Engineer: What surface of the target does this antibody Fv cover?

Analyst: A patch of helix, strand and adjoining loops on TusB, a sulfurtransferase complex subunit from Gammaproteobacteria. Every structure and binding effect we discuss is computed, not measured.

Engineer: The target is: MPALHLLANPEAARTCLLAASDGDAVLLIGDGVFARRIAGRSGIRFGVLKDDAASRGLEPMAGLEVLTYDGFVEWVANFAKTVTWR

The starting design is: VH: EVQLQQSGAELVKPGASVKLSCKASGYTFTNSFMHWVKQRPGRGLEWIGRINPDRGITKYNLKFKSKATLTVDKPSSTAYMQLSSLTSEDSAVYYCAREPIGPSPTIDYWGQGTTLTVSS VL: QAVVTQESALTTSPGETVTLTCRSSTGAVADYYVPNWVQEKPRHLFTGLIGGTSDRFPGVPARFSGSLIGNKAALTITGAQTEDEAIYFCALRYDGLTVFGGGTKLTVL

The predicted pose of the binder on its target:
Amino acid sequence: MPALHLLANPEAARTCLLAASDGDAVLLIGDGVFARRIAGRSGIRFGVLKDDAASRGLEPMAGLEVLTYDGFVEWVANFAKTVTWR
Amino acid sequence: EVQLQQSGAELVKPGASVKLSCKASGYTFTNSFMHWVKQRPGRGLEWIGRINPDRGITKYNLKFKSKATLTVDKPSSTAYMQLSSLTSEDSAVYYCAREPIGPSPTIDYWGQGTTLTVSS
Amino acid sequence: QAVVTQESALTTSPGETVTLTCRSSTGAVADYYVPNWVQEKPRHLFTGLIGGTSDRFPGVPARFSGSLIGNKAALTITGAQTEDEAIYFCALRYDGLTVFGGGTKLTVL
């Protein structure tokens, strides 16, 4: 598994996608959940942290896997490298 | 083309263990999860668990956590499931199935199934 | 532990539209779950149809469509054909855990 990208800043979304390679994953956390419309790129897995989206009033969206904090920890463990975008 | 080739039918005695295999081809083995599923007649499908082939990290249905052990061999692109302490309740057809990388990461390709019969 | 419920059997005729549904005991599909629709034909032939709410896998006929209806995932076959006679399973995934429904046997007469 290549890299996990933690997108915490929605303004970094474009740069994050340019840096991501096929097989990478992108997980939306914090304010990064406002960038949820970036999901849909082939070869990249997209997720969103449930509590961060819910606390901001955002509805679920196709193309995003909803994760609890336990699921977030599992994703971090499944990737050898994590990159945070603030 | 994606293919999942499963090992042949097994006939085993109660109390024994068995190791079922699933050889993948047509895609990058380490970039997808491998799932295992149990089917008994009239009982539908039961999800056993999944493995990350790159890291060896597993997630199990709690019902199967003490029954099944999932492993991989990266060089041969082969996934394995070991079933221990076999009883007649373990007689079933077992499938491997792929979860691809993509915007809707769900199960798409299935192996042909391996029939396991546990008989005295 | 979630229970995933599907109709046990449905009958349709060639050319008709039929909708299969999939519900979780623990909440609305839209709020928590990634659905997956799978077809089983005789001799254990399993084929993925729909990933997520509505994404058809490559090679799946356009008459198959996925959607959300209220609290349920739905699979619609628009213009059913005799070869669509099969068992259709719904799987719902939450937080990396997958639960299959009991399957719907579709008869096309």

Numbering runs sequentially along each chain. Binder residues carry VH or VL, and all others are the target's. Each round mutates the incumbent, the best design so far.

First is VH R55F, where the arginine rests against N78. True or false: it costs predicted binding.

Analyst: True, binding is predicted to fall. The variant has no reliable pose, so its contacts are unknown. A rigid ring may suit this polar spot less than a flexible arginine.

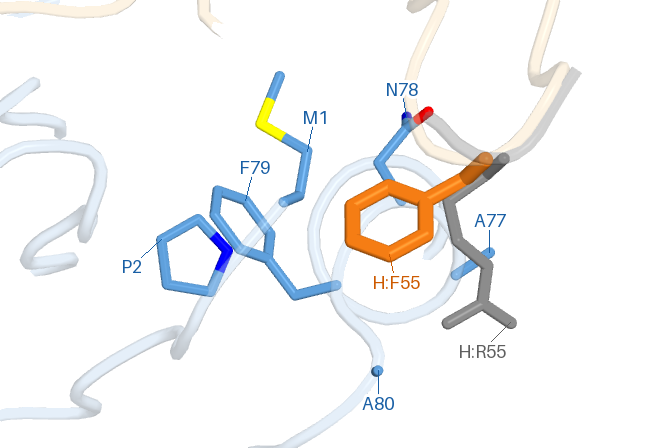
VH R55F overlaid on the earlier pose near A77, N78 and F79, with old side chains gray, new ones orange and target residues blue. Each close-up shows one of several predicted models, with close polar atoms joined by dashes; the text follows the consensus of the predictions, so the two can differ.

Engineer: VL Y32 grazes K50, while VL R93 pairs with E65 but sits near the like-charged R45. Briefly: VL Y32M+R93S and predicted binding?

Analyst: Essentially no effect, so the incumbent stays. Neither new residue holds a steady contact, but the VH P100, G102 and S104 backbones gain hydrogen bonds to R45. These, and relief from repulsion, may offset the lost salt bridge.

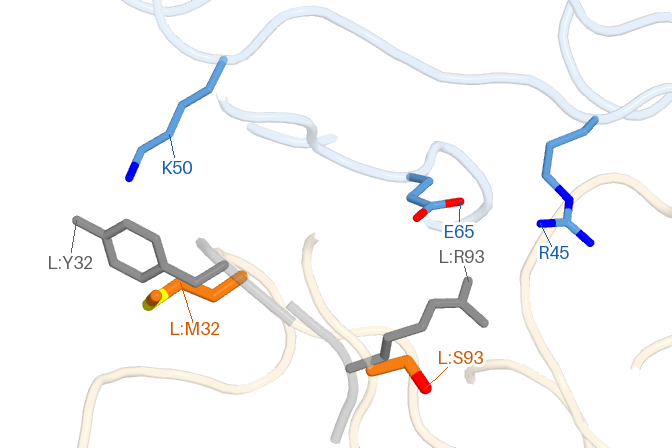
VL Y32M+R93S with R45, K50 and E65.

Engineer: VH N52 hydrogen-bonds to N78, including its backbone, and VH D54 has no steady contact. Does VH N52L+D54W strengthen modelled binding?

Analyst: No, it gets weaker in the model, and the placement is uncertain. Leucine cannot make those hydrogen bonds, though the tryptophan may share the blame.

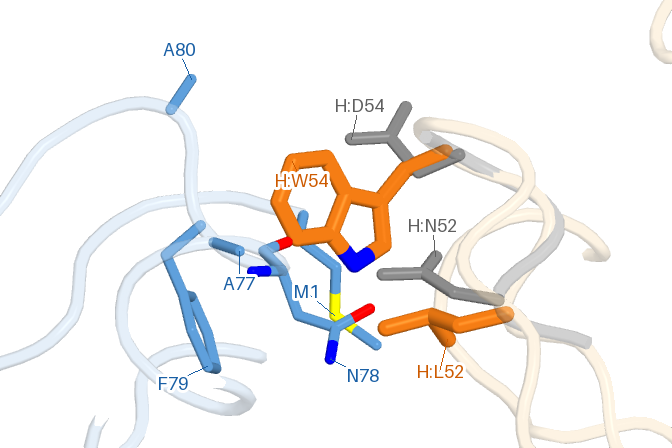
VH N52L+D54W overlaid on the earlier pose near M1, N78 and F79.

Engineer: VH F33 lightly touches R45 and N78, and VH R55 leans on N78. True or false: VH F33Y+R55L loses predicted binding.

Analyst: True, a loss is predicted, with no trustworthy pose. Both hydrophobic replacements for VH R55 have now come with losses, but this pair cannot isolate the leucine.

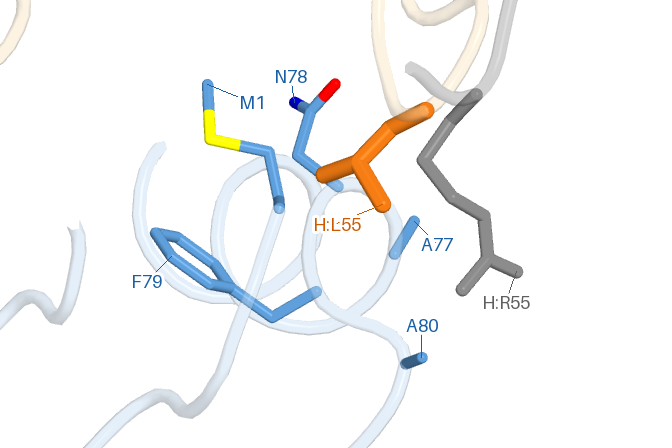
VH R55L overlaid on the earlier pose near A77, N78 and F79.

Engineer: Briefly: VH N52F alone, replacing the hydrogen-bond partner of N78, and computed binding?

Analyst: It impairs computed binding. No dependable pose emerges, but this single mutation suggests that N78 needs a small polar partner there.

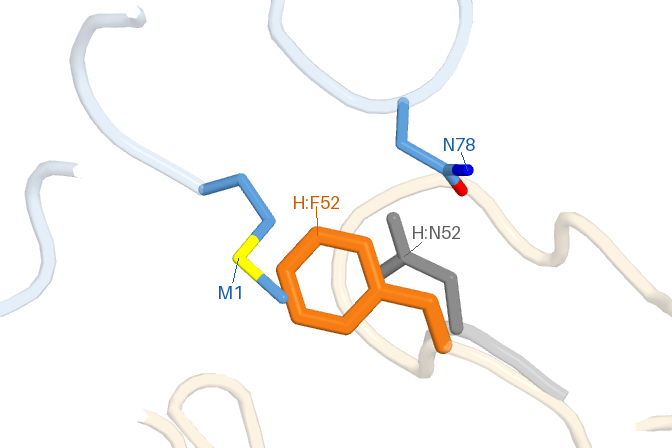
VH N52F overlaid on the earlier pose near M1 and N78.

Engineer: VL D95, in CDR-L3, packs against T68 and hydrogen-bonds to it and to the T68 and G71 backbones. Does VL D95V strengthen predicted binding?

Analyst: No, predicted binding gets far weaker, and the pose is unresolved. Valine cannot accept hydrogen bonds, so it probably removes an anchor.

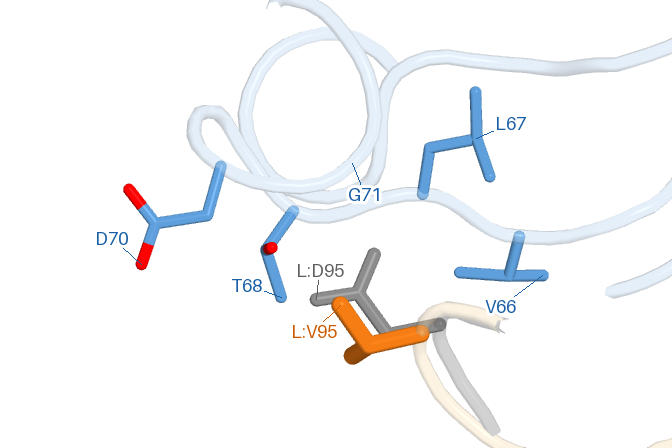
VL D95V overlaid on the earlier pose near T68, D70 and G71.

Engineer: VH I57 sits against A77 and N78, and VH N52 bonds to N78. True or false: VH N52L+I57L costs modelled binding.

Analyst: True, the model shows a loss and no settled pose. Every variant lacking VH N52 has declined, so its missing amide could explain this without implicating VH L57.

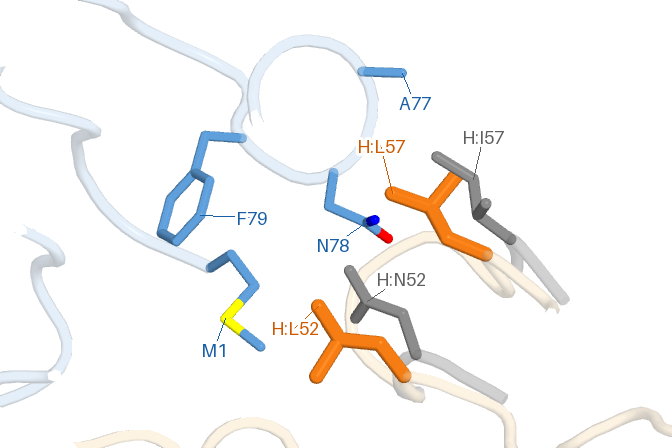
VH N52L+I57L overlaid on the earlier pose near A77 and N78.

Engineer: VH N31 has no steady contact, and VH F33 skims R45 and N78. Briefly: VH N31W+F33Y and predicted binding?

Analyst: The pair impairs it in the prediction. Both mutations add bulk to CDR-H1, but without a credible pose I cannot locate the problem.

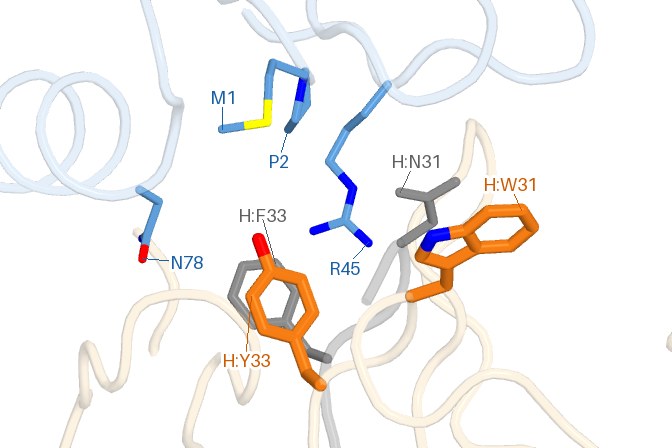
VH N31W+F33Y with P2, R45 and N78.

Engineer: Does VH F33Y by itself, beside R45 and N78, strengthen computed binding?

Analyst: No, computed binding weakens, again with uncertain placement. The added hydroxyl may lack room or a partner, which could also contribute to both earlier losses involving this tyrosine.

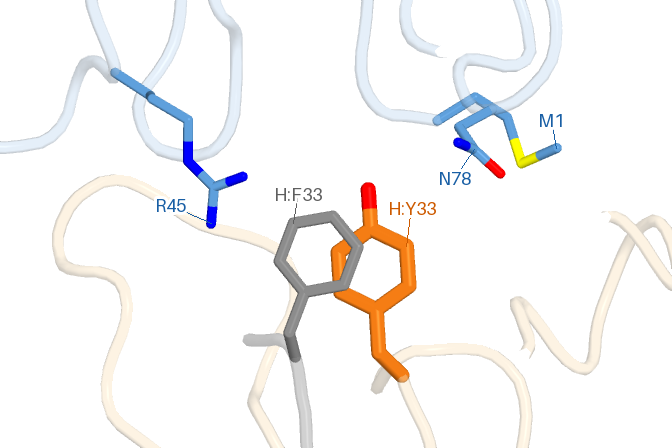
VH F33Y with M1, R45 and N78.

Engineer: VH I57 contacts A77 and N78, and VL Y94 lies against T68. True or false: VH I57F+VL Y94S costs predicted binding.

Analyst: True, binding is expected to drop. One side chain grows and the other shrinks, and the pose is too doubtful to say which matters.

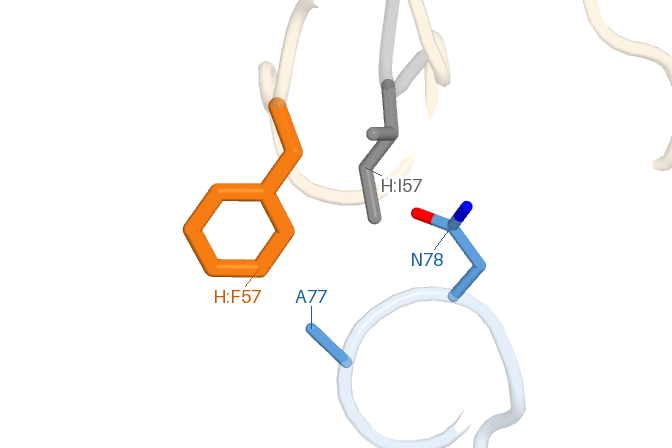
VH I57F with A77 and N78.

Engineer: VH P105 rests on R45, and VH I57 on A77 and N78. Briefly: VH I57T+P105V and modelled binding?

Analyst: They impair modelled binding and leave no clear pose. Threonine offers less nonpolar surface and valine may reshape CDR-H3, but neither is tested alone.

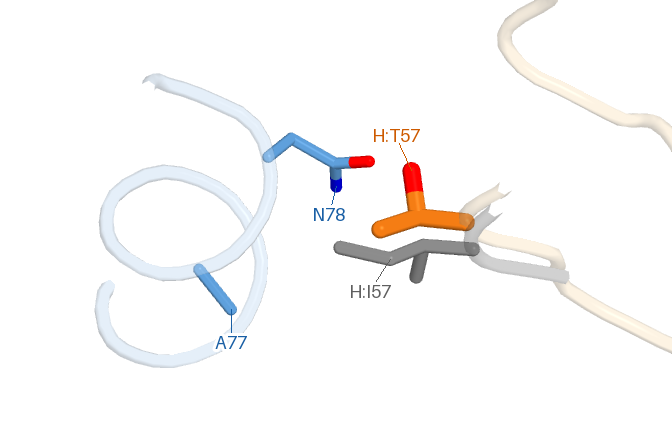
VH I57T overlaid on the earlier pose near A77 and N78.

Engineer: VH P103, in CDR-H3, packs against G40. Does VH P103D strengthen predicted binding?

Analyst: Yes, the predicted gain is large, and this becomes the incumbent. The aspartate lies against G43. VH I101 gains a backbone hydrogen bond to R45 and contact with F79, and VH N31 reaches P2, while VH I57 leaves N78. No new salt bridge appears, so removing proline's constraint may matter more than adding charge.

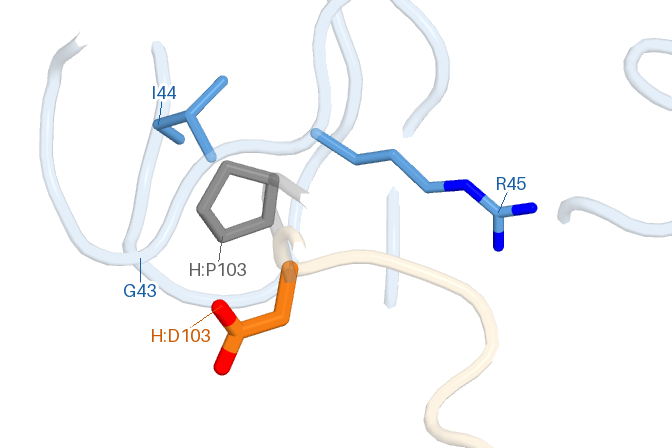
VH P103D with G43, I44 and R45, the old binder overlaid on the new pose.

Engineer: Now VH D103 rests on G43, and VL Y94 on T68. True or false: VH D103G+VL Y94H costs predicted binding.

Analyst: False, it gains predicted binding, and both mutations carry forward. VH G103 makes backbone-to-backbone hydrogen bonds with G23, D24 and R45, plus another bond to R45. The VH P100 backbone also bonds to R45, and VH I57 regains N78. VL H94 only brushes V66 and T68, and VL Y32 loses contact with K50. Glycine plausibly lets the loop lie closer, though its share is not isolated.

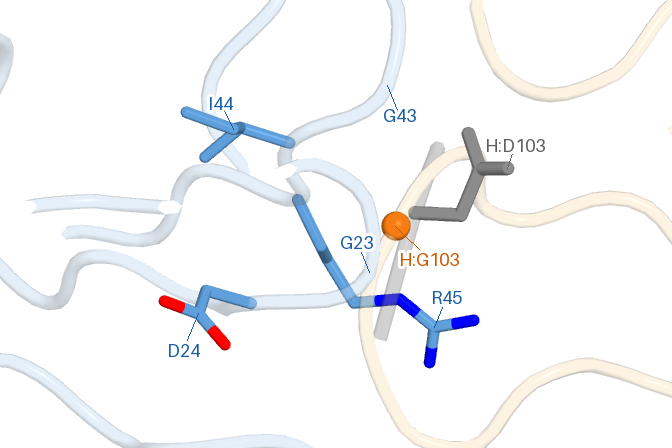
VH D103G with G23, D24 and R45.

Engineer: VH G102 lightly touches P2, G23, D24, R45 and F79. Briefly: VH G102Y and computed binding?

Analyst: It impairs computed binding severely, so the glycine stays. Tyrosine packs against P2, G23 and F79 and bonds to the N78 backbone, but the pose shifts. Despite other new contacts, VH N52 loses its bond to that backbone, VH F33 leaves N78 and VH N31 leaves P2. The ring probably displaces a binder that already fits closely.

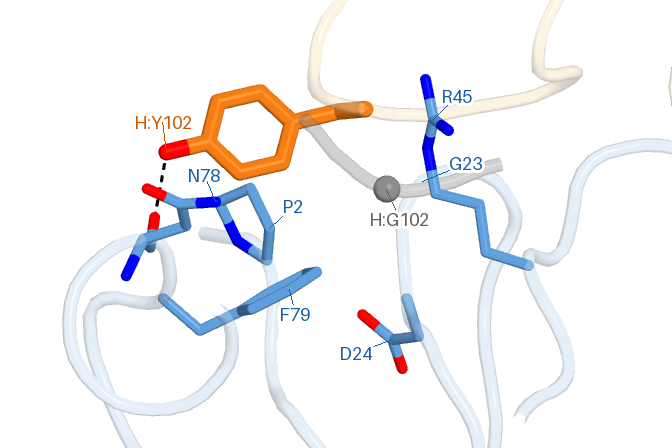
VH G102Y with P2, G23, N78 and F79.

Engineer: VH E99 forms a salt bridge with R45, while VL D95 bonds to T68 and packs against it and G71. Does VH E99N+VL D95Y strengthen predicted binding?

Analyst: No, the prediction is far weaker, with no reliable pose. Two interacting carboxylates go at once. The earlier valine result suggests that losing VL D95 could suffice, leaving the importance of VH E99 open.

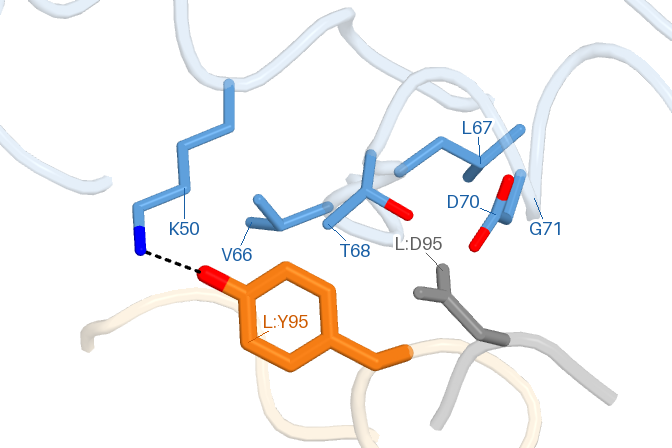
VL D95Y with T68, D70 and G71.

Engineer: VH R50 forms a salt bridge with E74, and VL V34 packs against E65. True or false: VH R50K+VL V34T costs modelled binding.

Analyst: False, modelled binding improves, making this the incumbent. Both new residues keep those contacts. The VL D31 backbone gains a hydrogen bond to the target's K50, and VL D95 now touches D70 despite their like charges. VH I57 loses N78, and VH G103 loses one bond to R45. Threonine may suit the acidic E65 better, but the contacts neither clearly explain the gain nor credit one mutation.

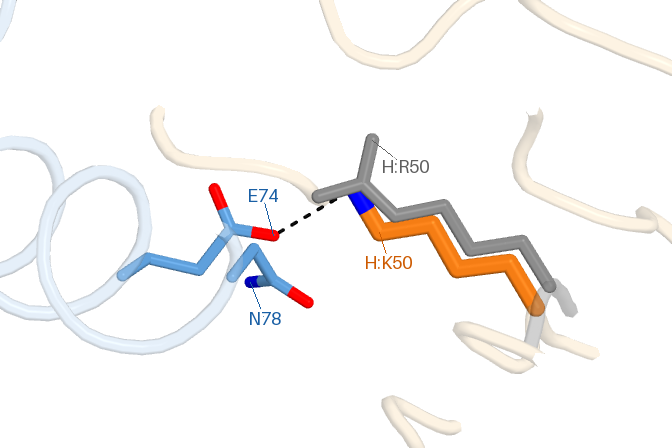
VH R50K with E74 and N78.

Engineer: VL R93 still pairs with E65 close to R45. Briefly: VL R93T and predicted binding?

Analyst: Little predicted change, so the incumbent stands. Threonine makes no steady contact, but VL T34 hydrogen-bonds to E65, VH P105 packs against E65, and the VH G103 backbone bonds to that of I44. As with serine, lost attraction may be balanced by less repulsion and new contacts nearby.

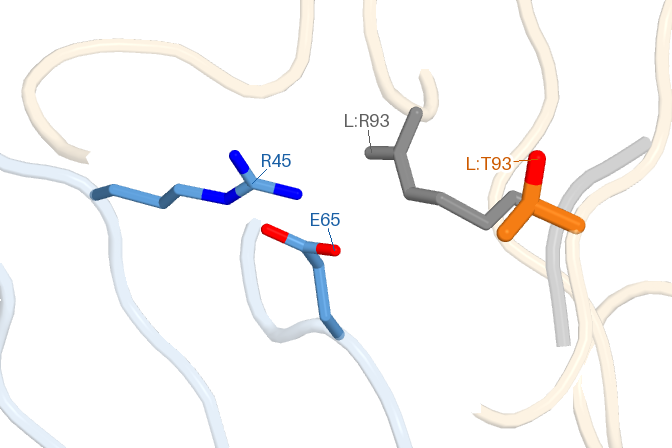
VL R93T with R45 and E65.

Engineer: Which design is best overall?

Analyst: The one with VH R50K+P103G and VL V34T+Y94H. Its modelled interface is confident, and its predicted binding far exceeds the start's.

Its sequence is: VH: EVQLQQSGAELVKPGASVKLSCKASGYTFTNSFMHWVKQRPGRGLEWIGKINPDRGITKYNLKFKSKATLTVDKPSSTAYMQLSSLTSEDSAVYYCAREPIGGSPTIDYWGQGTTLTVSS VL: QAVVTQESALTTSPGETVTLTCRSSTGAVADYYTPNWVQEKPRHLFTGLIGGTSDRFPGVPARFSGSLIGNKAALTITGAQTEDEAIYFCALRHDGLTVFGGGTKLTVL

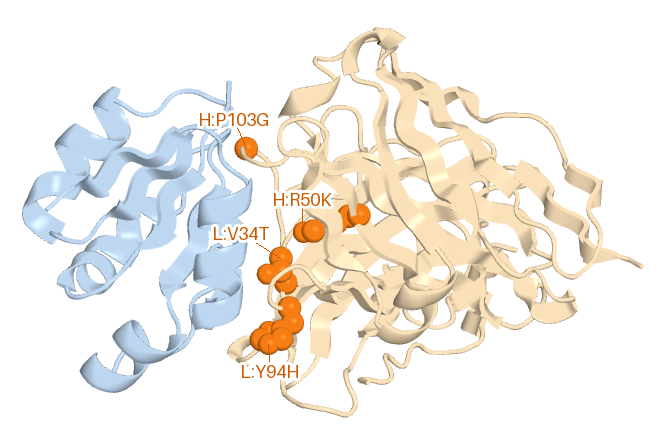
The final complex, with the target pale blue, the binder pale orange and side chains that differ from the start as orange spheres.

Engineer: What does this target want from a binder?

Analyst: The predictions favor a CDR-H3 whose backbone can reach G23, D24 and R45, with glycine at VH 102 and 103 and the nonpolar VH I101 against F79. They favor a small amide at VH N52 for N78 and a carboxylate at VL D95 for T68 and G71. The best design also pairs VH K50 with E74 and VH E99 with R45, and sets VL T34 against E65, while VL R93 appears replaceable.

Around A77 and N78, the predictions favor keeping VH F33 and R55, and less certainly VH I57. They argue against proline at VH 103, a bulky ring at VH 102, an added hydroxyl at VH 33, and trading hydrogen-bonding side chains for hydrophobic ones.